Substitutions in a minibinder against CaiE

The target is carnitine operon protein CaiE from Burkholderiales.

Target sequence: MTCYELSGKRPCIDASSFVHESAVLIGDVHIGPGCYIGPCASLRGDFGRIEVGAGSNIQDCCVLHVAHGEFCRLEINSHIGHGAIVHGAHIGRDAMIGMNAVVMDGVEVGDTAIVGACAFLAGGATYSARHARNWSACARRTRAHAE

Starting binder: GEFRAGLEFSDRQALPALRRQFRLLLEELRGFSEEEVEEEGDRFFAEMAQFFNLPEGLEQFEREARRYRRELRELARQ

Co-folded model of the target and the binder:
């Protein structure tokens, strides 16, 4: 098992969830029911808390981490693509994060949003799912923050 | 083994997610030009494919995608 206790806190994993043996979970990490955590994923709740909502899917080699005293929260049925980095962000329900995307502190990804592969989401920004054009803007010119 | 069972679990989750996201895409593309619908559709399927890990999961994804591309073509003709 690849769970580590730190500072009196240990990962709490719902029994219905699948966590690959090569995944590493550290400290204050909460995995809800029916989740998938893929190979080589790293979920570090050593500085702050990581919450993974029910039915969420975290593909291989993803990194979830969080700044001191903060939260990294994935809502119900969120999907995190291969190698994505989600640092101190809020991922809405049914949202999907493309492979190798980097989601920075304070970012809010709205419910049902799709973040394109290799996208960079700058800290503090909000990306609304209710306007598919916002996620399409990430795709149409491989832009990171264009205006 | 256990690793394969995990991937089967993951692929099973990906299919309803694909369906939900496609319905949203259809609604968002109303009024788009034929070229825009085709471009957005191609990108959508490229993005969604990453969540299907096993051969049978990818096969199911491709069957769904073929149906969905027909729906996108119909939308573009409106």
């Amino acid at each position: 098992m690849t769970c580590y206790e730190l500072s009196g806190k240990r990962p709490c994993i719902d029994a219905s969830s699948f966590v690959h043996e090569s995944a590493v979970l550290i400290g204050d990490v909460h995995i809800g029911p029916g989740c998938y955590i893929g190979p080589c994923a790293s979920l570090r709740g050593d500085f702050g808390r990581i919450e993974v909502g029910a039915g969420s899917n975290i593909q291989d080699c993803c990194v979830l981490h969080v700044a001191h005293g903060e939260f990294c929260r994935l809502e119900i049925n969120s999907h995190i693509g291969h190698g994505a980095i989600v640092h101190g962000a809020h991922i809405g329900r049914d949202a999907m994060i493309g492979m190798n995307a980097v989601v920075m502190d304070g970012v809010e990804v709205g419910d049902t949003a799709i973040v394109g592969a290799c996208a960079f989401l700058a800290g503090g920004a909000t990306y609304s799912a209710r306007h598919a054009r916002n996620w399409s803007a990430c795709a149409r010119r491989t832009r990171a923050h264009a205006e | 083994g256990e690793f394969r069972a995990g991937l089967e679990f993951s692929d099973r989750q990906a299919l309803p997610a694909l369906r939900r996201q496609f319905r949203l895409l259809l609604e968002e593309l109303r009024g788009f030009s034929e070229e825009e619908v085709e471009e957005e559709g191609d990108r959508f399927f490229a993005e969604m494919a990453q969540f299907f890990n096993l051969p049978e999961g990818l096969e199911q994804f491709e069957r769904e995608a073929r149906r969905y591309r027909r729906e996108l073509r119909e939308l573009a003709r409106q």

All structures here are computed, and the effect of each substitution is inferred from those models rather than measured.

Variant 1. The substitution p.Gln13Gly removes a side chain from the binder's first helix that hydrogen-bonds to the target's Asn57 and the backbone of Gly34 and Gly55. It leaves a much weaker predicted binder than the starting design, our initial reference. No reliable bound arrangement emerges. Glycine cannot supply those side-chain bonds, and its flexibility may also loosen the helix.

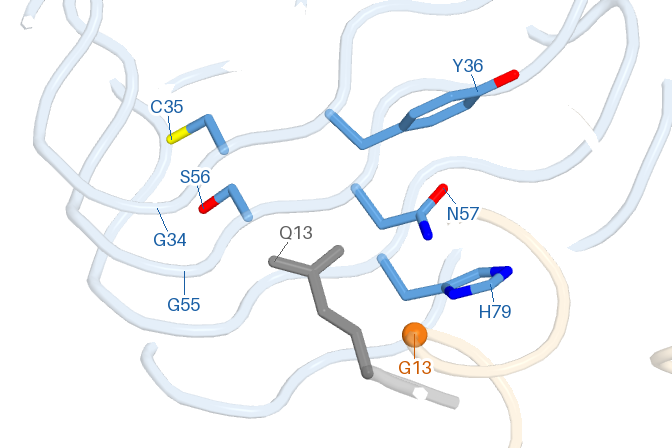
The site of p.Gln13Gly near target Gly34, Gly55 and Asn57, with the old side chain gray, the new one orange and target residues blue. Throughout, dashed lines are the polar contacts of just the one model drawn; the discussion ignores those that don't recur across predictions.

Variant 2. Met48, in the binder's second helix, rests against target Met96. With p.Met48Lys, affinity will probably decrease. Lysine keeps that contact and hydrogen-bonds to target His79, but binder Ala17 loses His79, and binder Gln21 loses the target's Thr112 and Ile114. A charge on this largely nonpolar patch may disturb its neighbors more than the new bond repays.

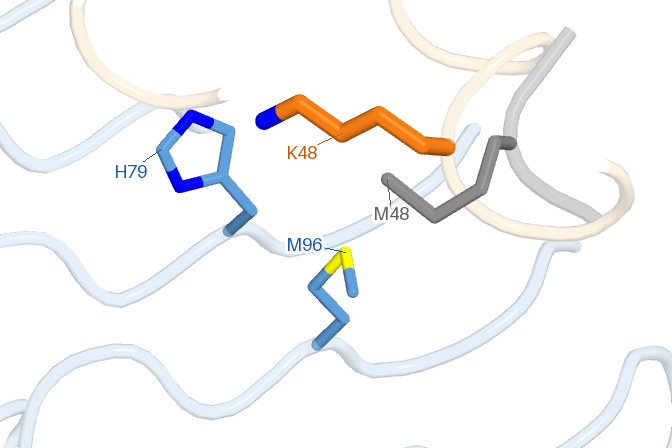
The site of p.Met48Lys, with target His79 and Met96.

Variant 3. Binder Ser10 lies against target Tyr36 and hydrogen-bonds to the target's Asn57 and Gln59. If you make p.Ser10Asn, predicted binding goes down. Asparagine retains Tyr36 and Gln59 but loses the bond to Asn57. The short hydroxyl side chain seems to fit this polar site better than a bulkier amide.

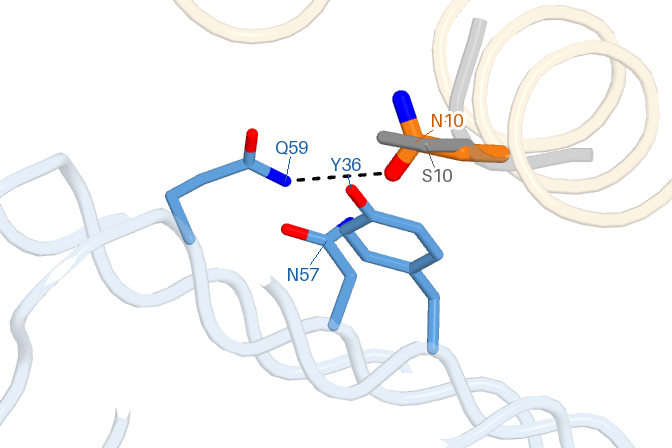
The site of p.Ser10Asn, with target Tyr36, Asn57 and Gln59.

Variant 4. Binder Gln21 hydrogen-bonds to the target backbone at Asp94 and Thr112 and touches Met96 and Ile114. Carrying p.Gln21Glu, the modelled complex appears far less stable than the reference, with no trustworthy placement of the binder. Glutamate has nearly the same shape, but cannot donate hydrogen bonds to backbone carbonyls and brings negative charge toward Asp94. Either could explain the loss.

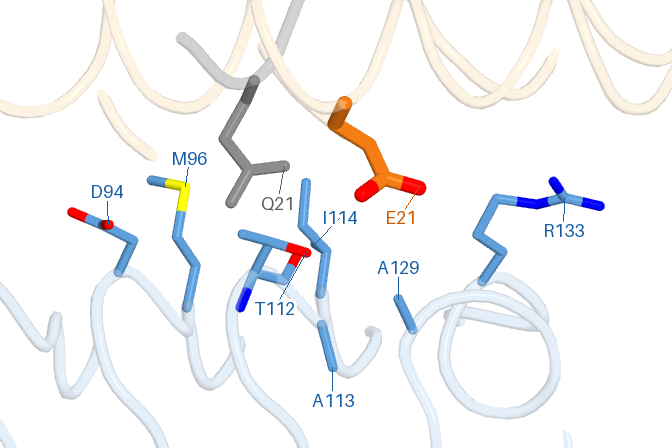
The site of p.Gln21Glu, with target Asp94, Met96, Thr112 and Ile114.

Variant 5. The substitution p.Ala17Pro replaces a first-helix alanine that touches target His79. It leaves a weaker binder in the prediction. Proline reaches both His79 and Met96 of the target, while binder Gln21 loses Met96 and binder Phe51 loses Gln59. Because proline lacks a backbone NH, it may distort the helix and shift nearby contacts.

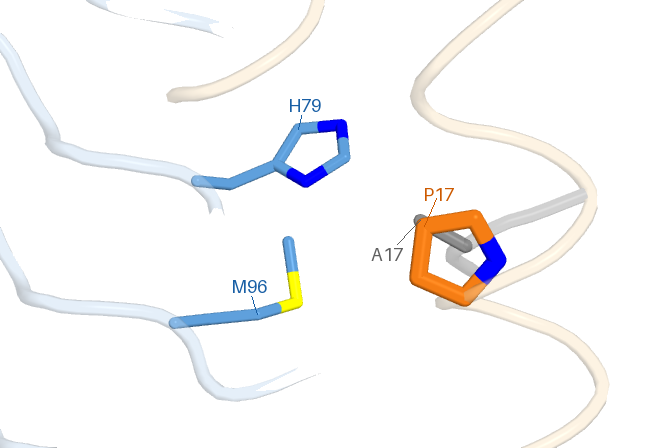
The site of p.Ala17Pro, with target His79 and Met96.

Variant 6. Binder Gln50 lies along target His82, Gly98 and Met99, hydrogen-bonding to the backbone of His82 and Met99 and, through its own backbone, to His82. With p.Gln50Ser, affinity will probably increase, and this variant becomes the reference. Of those bonds, only the one from the binder's backbone remains, while binder Ala17 gains target Met96. A small, neutral residue may let the helices settle more comfortably.

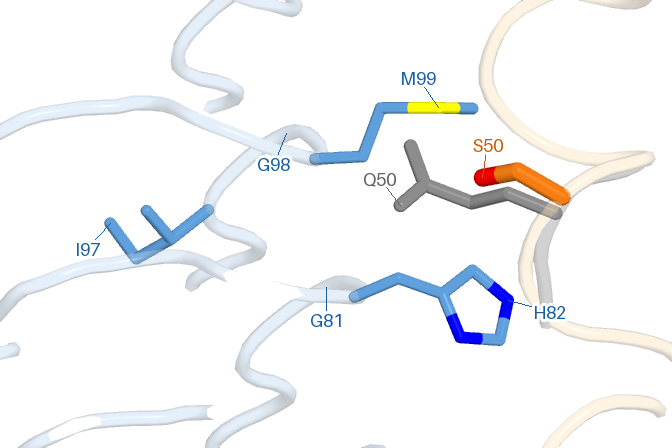
The site of p.Gln50Ser, with target His82, Gly98 and Met99.

Variant 7. Binder Ser10 still meets target Tyr36, Asn57 and Gln59. If you make p.Ser10Asn on the new reference, predicted binding goes down. The bond to Asn57 disappears again, and binder Ala17 and Met48 lose target Met96 and Ile114, respectively. Seeing the same penalty in both backgrounds supports a local preference for serine.

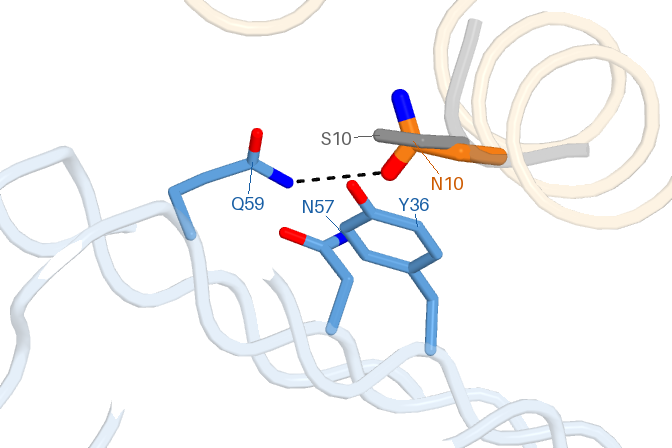
The site of p.Ser10Asn in the Ser50 background, with target Tyr36, Asn57 and Gln59.

Variant 8. Glu28, in the binder's first helix, only grazes target Arg130. Carrying p.Glu28Tyr, the modelled complex appears about as stable as the reference, which is retained. Tyrosine lies against the target's Arg130 and Arg133. Aromatic rings can pair well with arginine, but these contacts may be too peripheral to matter.

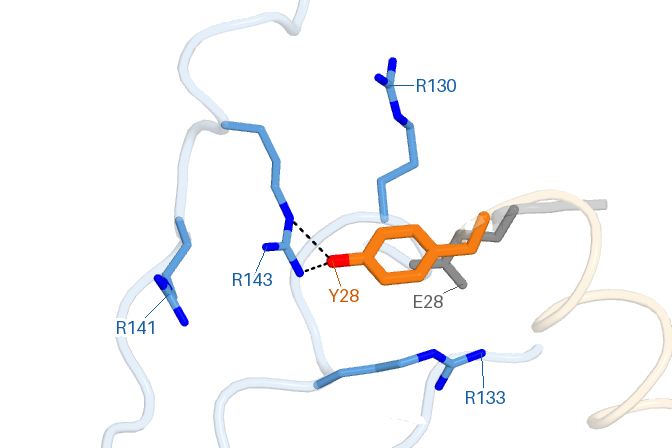
The site of p.Glu28Tyr, with target Arg130 and Arg133.

Variant 9. The substitution p.Ala17Gly removes the binder methyl group that now touches target His79 and Met96. It leaves a much weaker predicted binder. Glycine keeps only a faint contact with Met96. Taken with the proline result, this suggests that the position needs both a small nonpolar contact and a regular helix, which alanine provides together.

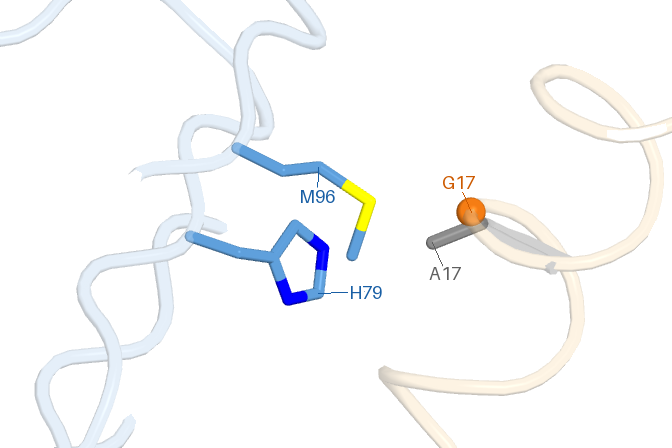
The site of p.Ala17Gly, with target His79 and Met96.

Variant 10. Binder Gln13 bridges the target's Gly34, Gly55 and Asn57. With p.Gln13His, affinity will probably fall sharply. Histidine makes none of those hydrogen bonds and merely brushes target His79. Polarity alone seems insufficient, since the shorter, rigid ring probably cannot place its nitrogens where glutamine places its amide.

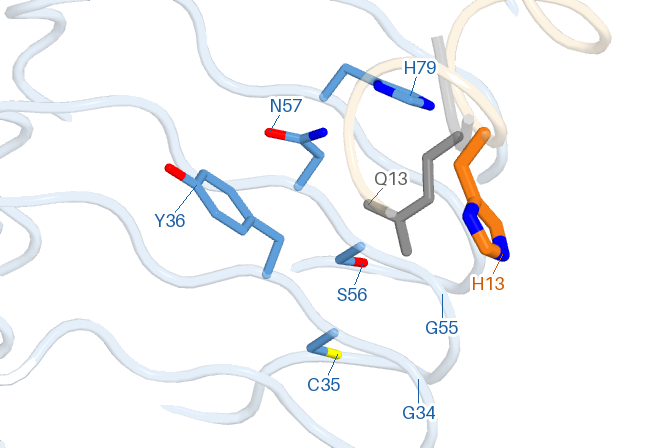
The site of p.Gln13His, with target Gly34, Gly55, Asn57 and His79.

Variant 11. Binder Pro16 sits in the first helix without any lasting target contact. If you make p.Pro16Asn, predicted binding goes up, and the substitution joins Ser50 in the reference. Asparagine has no lasting contact either, so the effect looks indirect. Restoring a backbone NH may relax the helix between Gln13 and Gln21.

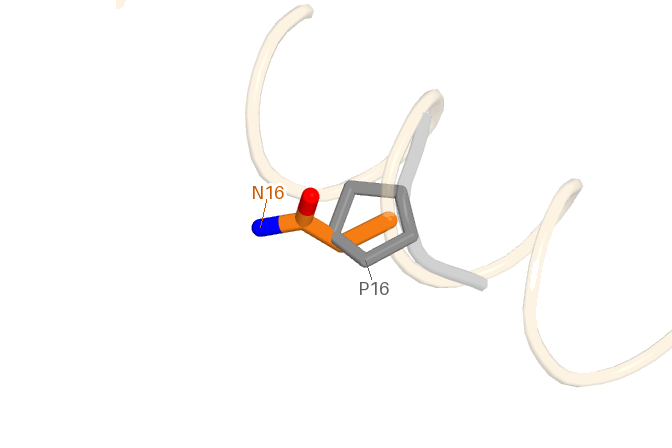
The site of p.Pro16Asn, with no target residue close enough to draw.

Variant 12. Phe32, in a binder loop, makes glancing contact with target Arg133. Carrying p.Phe32Tyr, the modelled complex appears about as stable as the reference, so phenylalanine stays. Tyrosine finds no consistent partner, suggesting that this loop position contributes little directly.

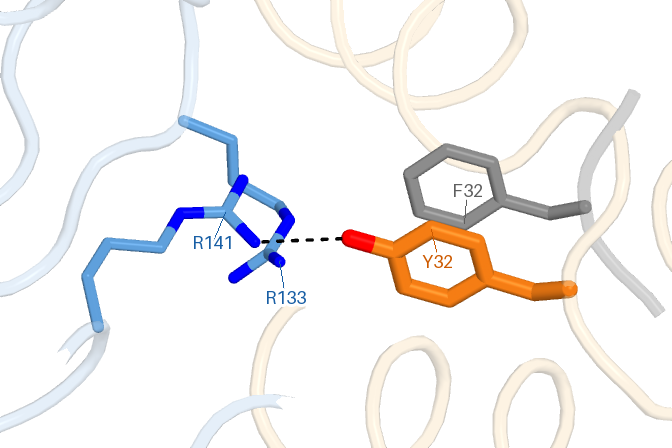
The site of p.Phe32Tyr, with target Arg133 and Arg141.

Variant 13. The substitution p.Asn53Gln lengthens a binder loop residue that hydrogen-bonds to target Gln59. It leaves a predicted binder of about equal strength and is not kept. Glutamine only skims the target's Tyr36, Gln59, Asp60 and His82. Binder Ser10 also loses its bond to Gln59, but the backbone of binder Phe51 gains one, which may compensate.

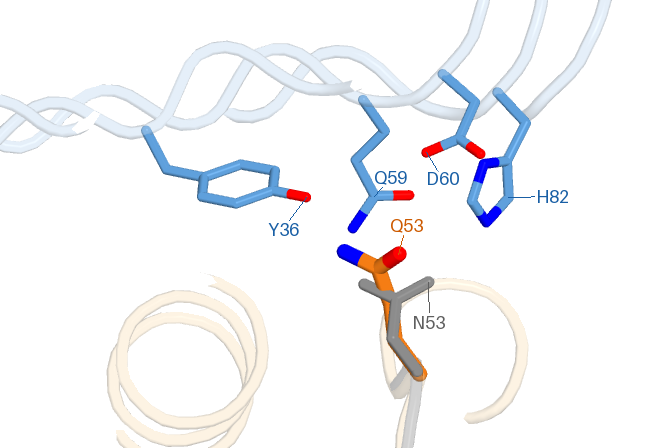
The site of p.Asn53Gln, with target Tyr36, Gln59, Asp60 and His82.

Variant 14. Binder Ser50 touches target Met99 and bonds through its backbone to target His82. With p.Ser50Glu, affinity will probably drop steeply. The His82 bond is lost, Met99 is scarcely reached, and binder Ala17 and Phe44 lose target His79 and Ile114, respectively. Since the similarly sized glutamine was tolerated, charge is the likelier cause of this rearrangement.

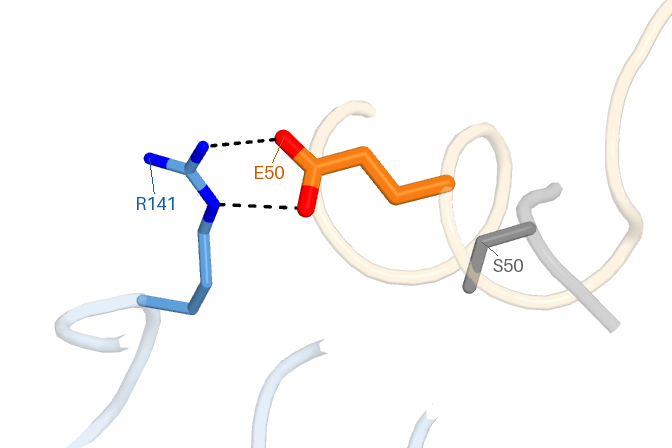
The site of p.Ser50Glu, with the old binder laid onto the new pose and target Arg141 drawn.

Variant 15. Phe9, in the binder's first helix, rests on target Gly34 and Tyr36. If you make p.Phe9Leu, predicted binding goes up, and Leu9 enters the reference alongside Asn16 and Ser50. Leucine only lightly touches the target's Phe18, Gly34, Cys35 and Tyr36, while binder Leu7 gains Tyr36. Less bulk may improve the helix's seating, although the contacts do not clearly explain the gain.

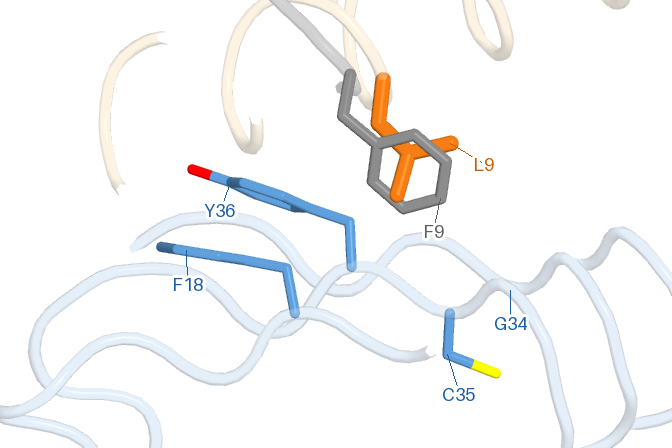
The site of p.Phe9Leu, with target Phe18, Gly34, Cys35 and Tyr36.

Variant 16. Binder Leu25, in the first helix, just reaches target Arg133. Carrying p.Leu25Phe, the modelled complex appears about as stable as the reference, which stands. The ring makes no persistent target contact, so its extra nonpolar surface apparently goes unused.

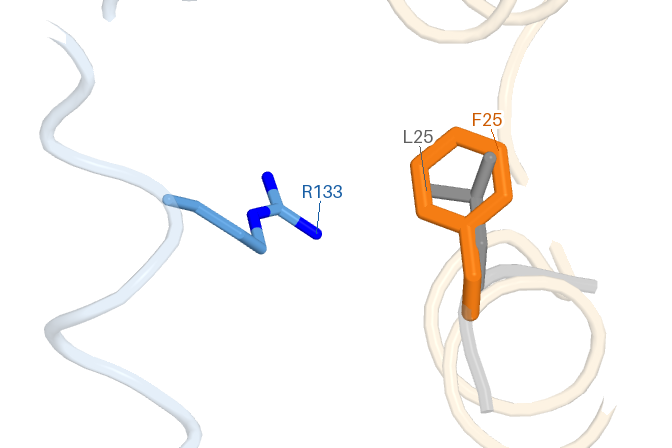
The site of p.Leu25Phe, with target Arg133.

Variant 17. The substitution p.Glu2Ala removes a charge near the binder's N terminus, where glutamate brushes target Phe18. It leaves an about equally good predicted binder and is not adopted. Alanine touches Phe18 just as lightly, suggesting that the carboxylate matters little.

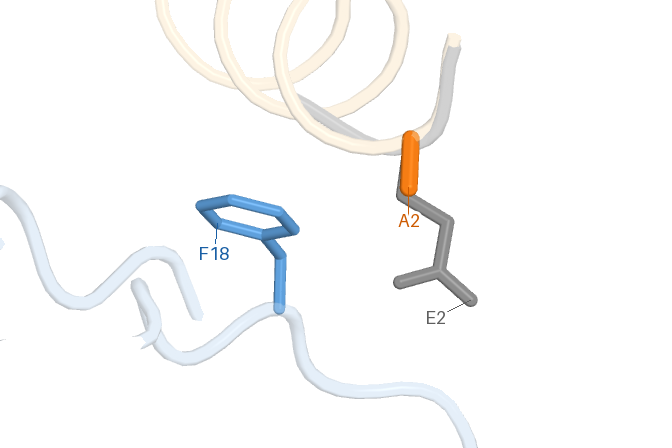
The site of p.Glu2Ala, with target Phe18.

Variant 18. Binder Gln13 still hydrogen-bonds to target Asn57 and the backbone of Gly34 and Gly55. With p.Gln13Arg, affinity will probably decrease, so glutamine stays. Arginine keeps the Gly34 bond but only rests against Gly55 and Asn57. This partial imitation may explain why it costs less than glycine or histidine did.

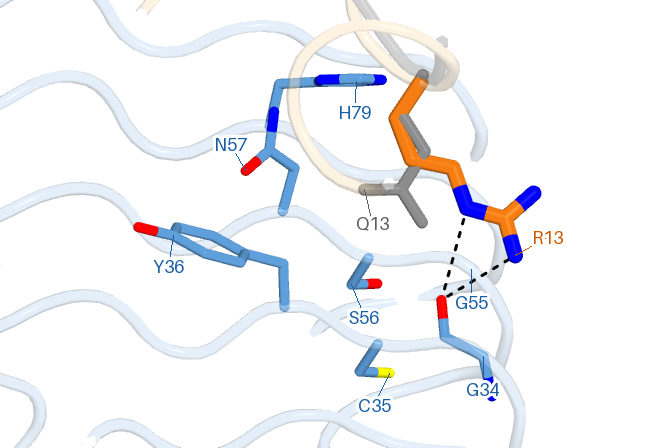
The site of p.Gln13Arg, with target Gly34, Gly55 and Asn57.

The best design overall is variant 15, which combines p.Phe9Leu, p.Pro16Asn and p.Gln50Ser. It has a confidently modelled interface and is predicted to bind far better than the starting design.

Final binder: GEFRAGLELSDRQALNALRRQFRLLLEELRGFSEEEVEEEGDRFFAEMASFFNLPEGLEQFEREARRYRRELRELARQ

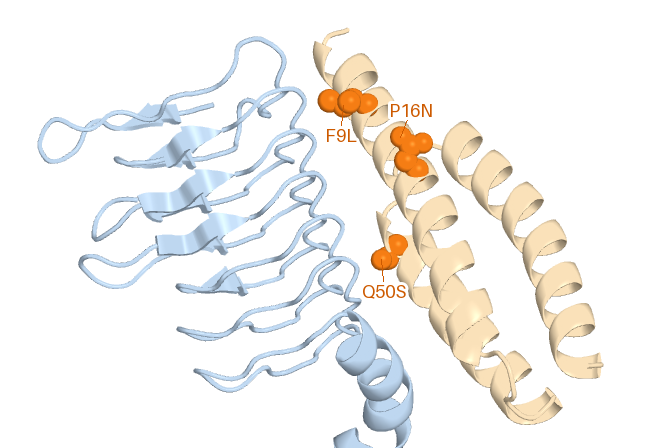
The final complex, with the target pale blue, the binder pale orange and the side chains that differ from the start as orange spheres.

Against CaiE, the predictions favor precisely placed neutral polar groups on the binder's first helix: Ser10 for target Asn57 and Gln59, Gln13 for Gly34, Gly55 and Asn57, and Gln21 for the backbone of Asp94 and Thr112. The target's His79, Met96 and Ile114 patch suits nonpolar side chains, with alanine at binder position 17 and methionine at 48. Binder Phe44 and Phe51 also cover this patch, and binder Arg20 forms a salt bridge with target Asp94, though these positions are untested.

The models also prefer a small, neutral residue at binder position 50, leucine over phenylalanine at 9, and asparagine over proline at 16. They disfavor glutamate at 21 or 50, lysine at 48, asparagine at 10, glycine or proline at 17, and every replacement tried at 13. The changes tried at 2, 25, 28, 32 and 53 make little predicted difference.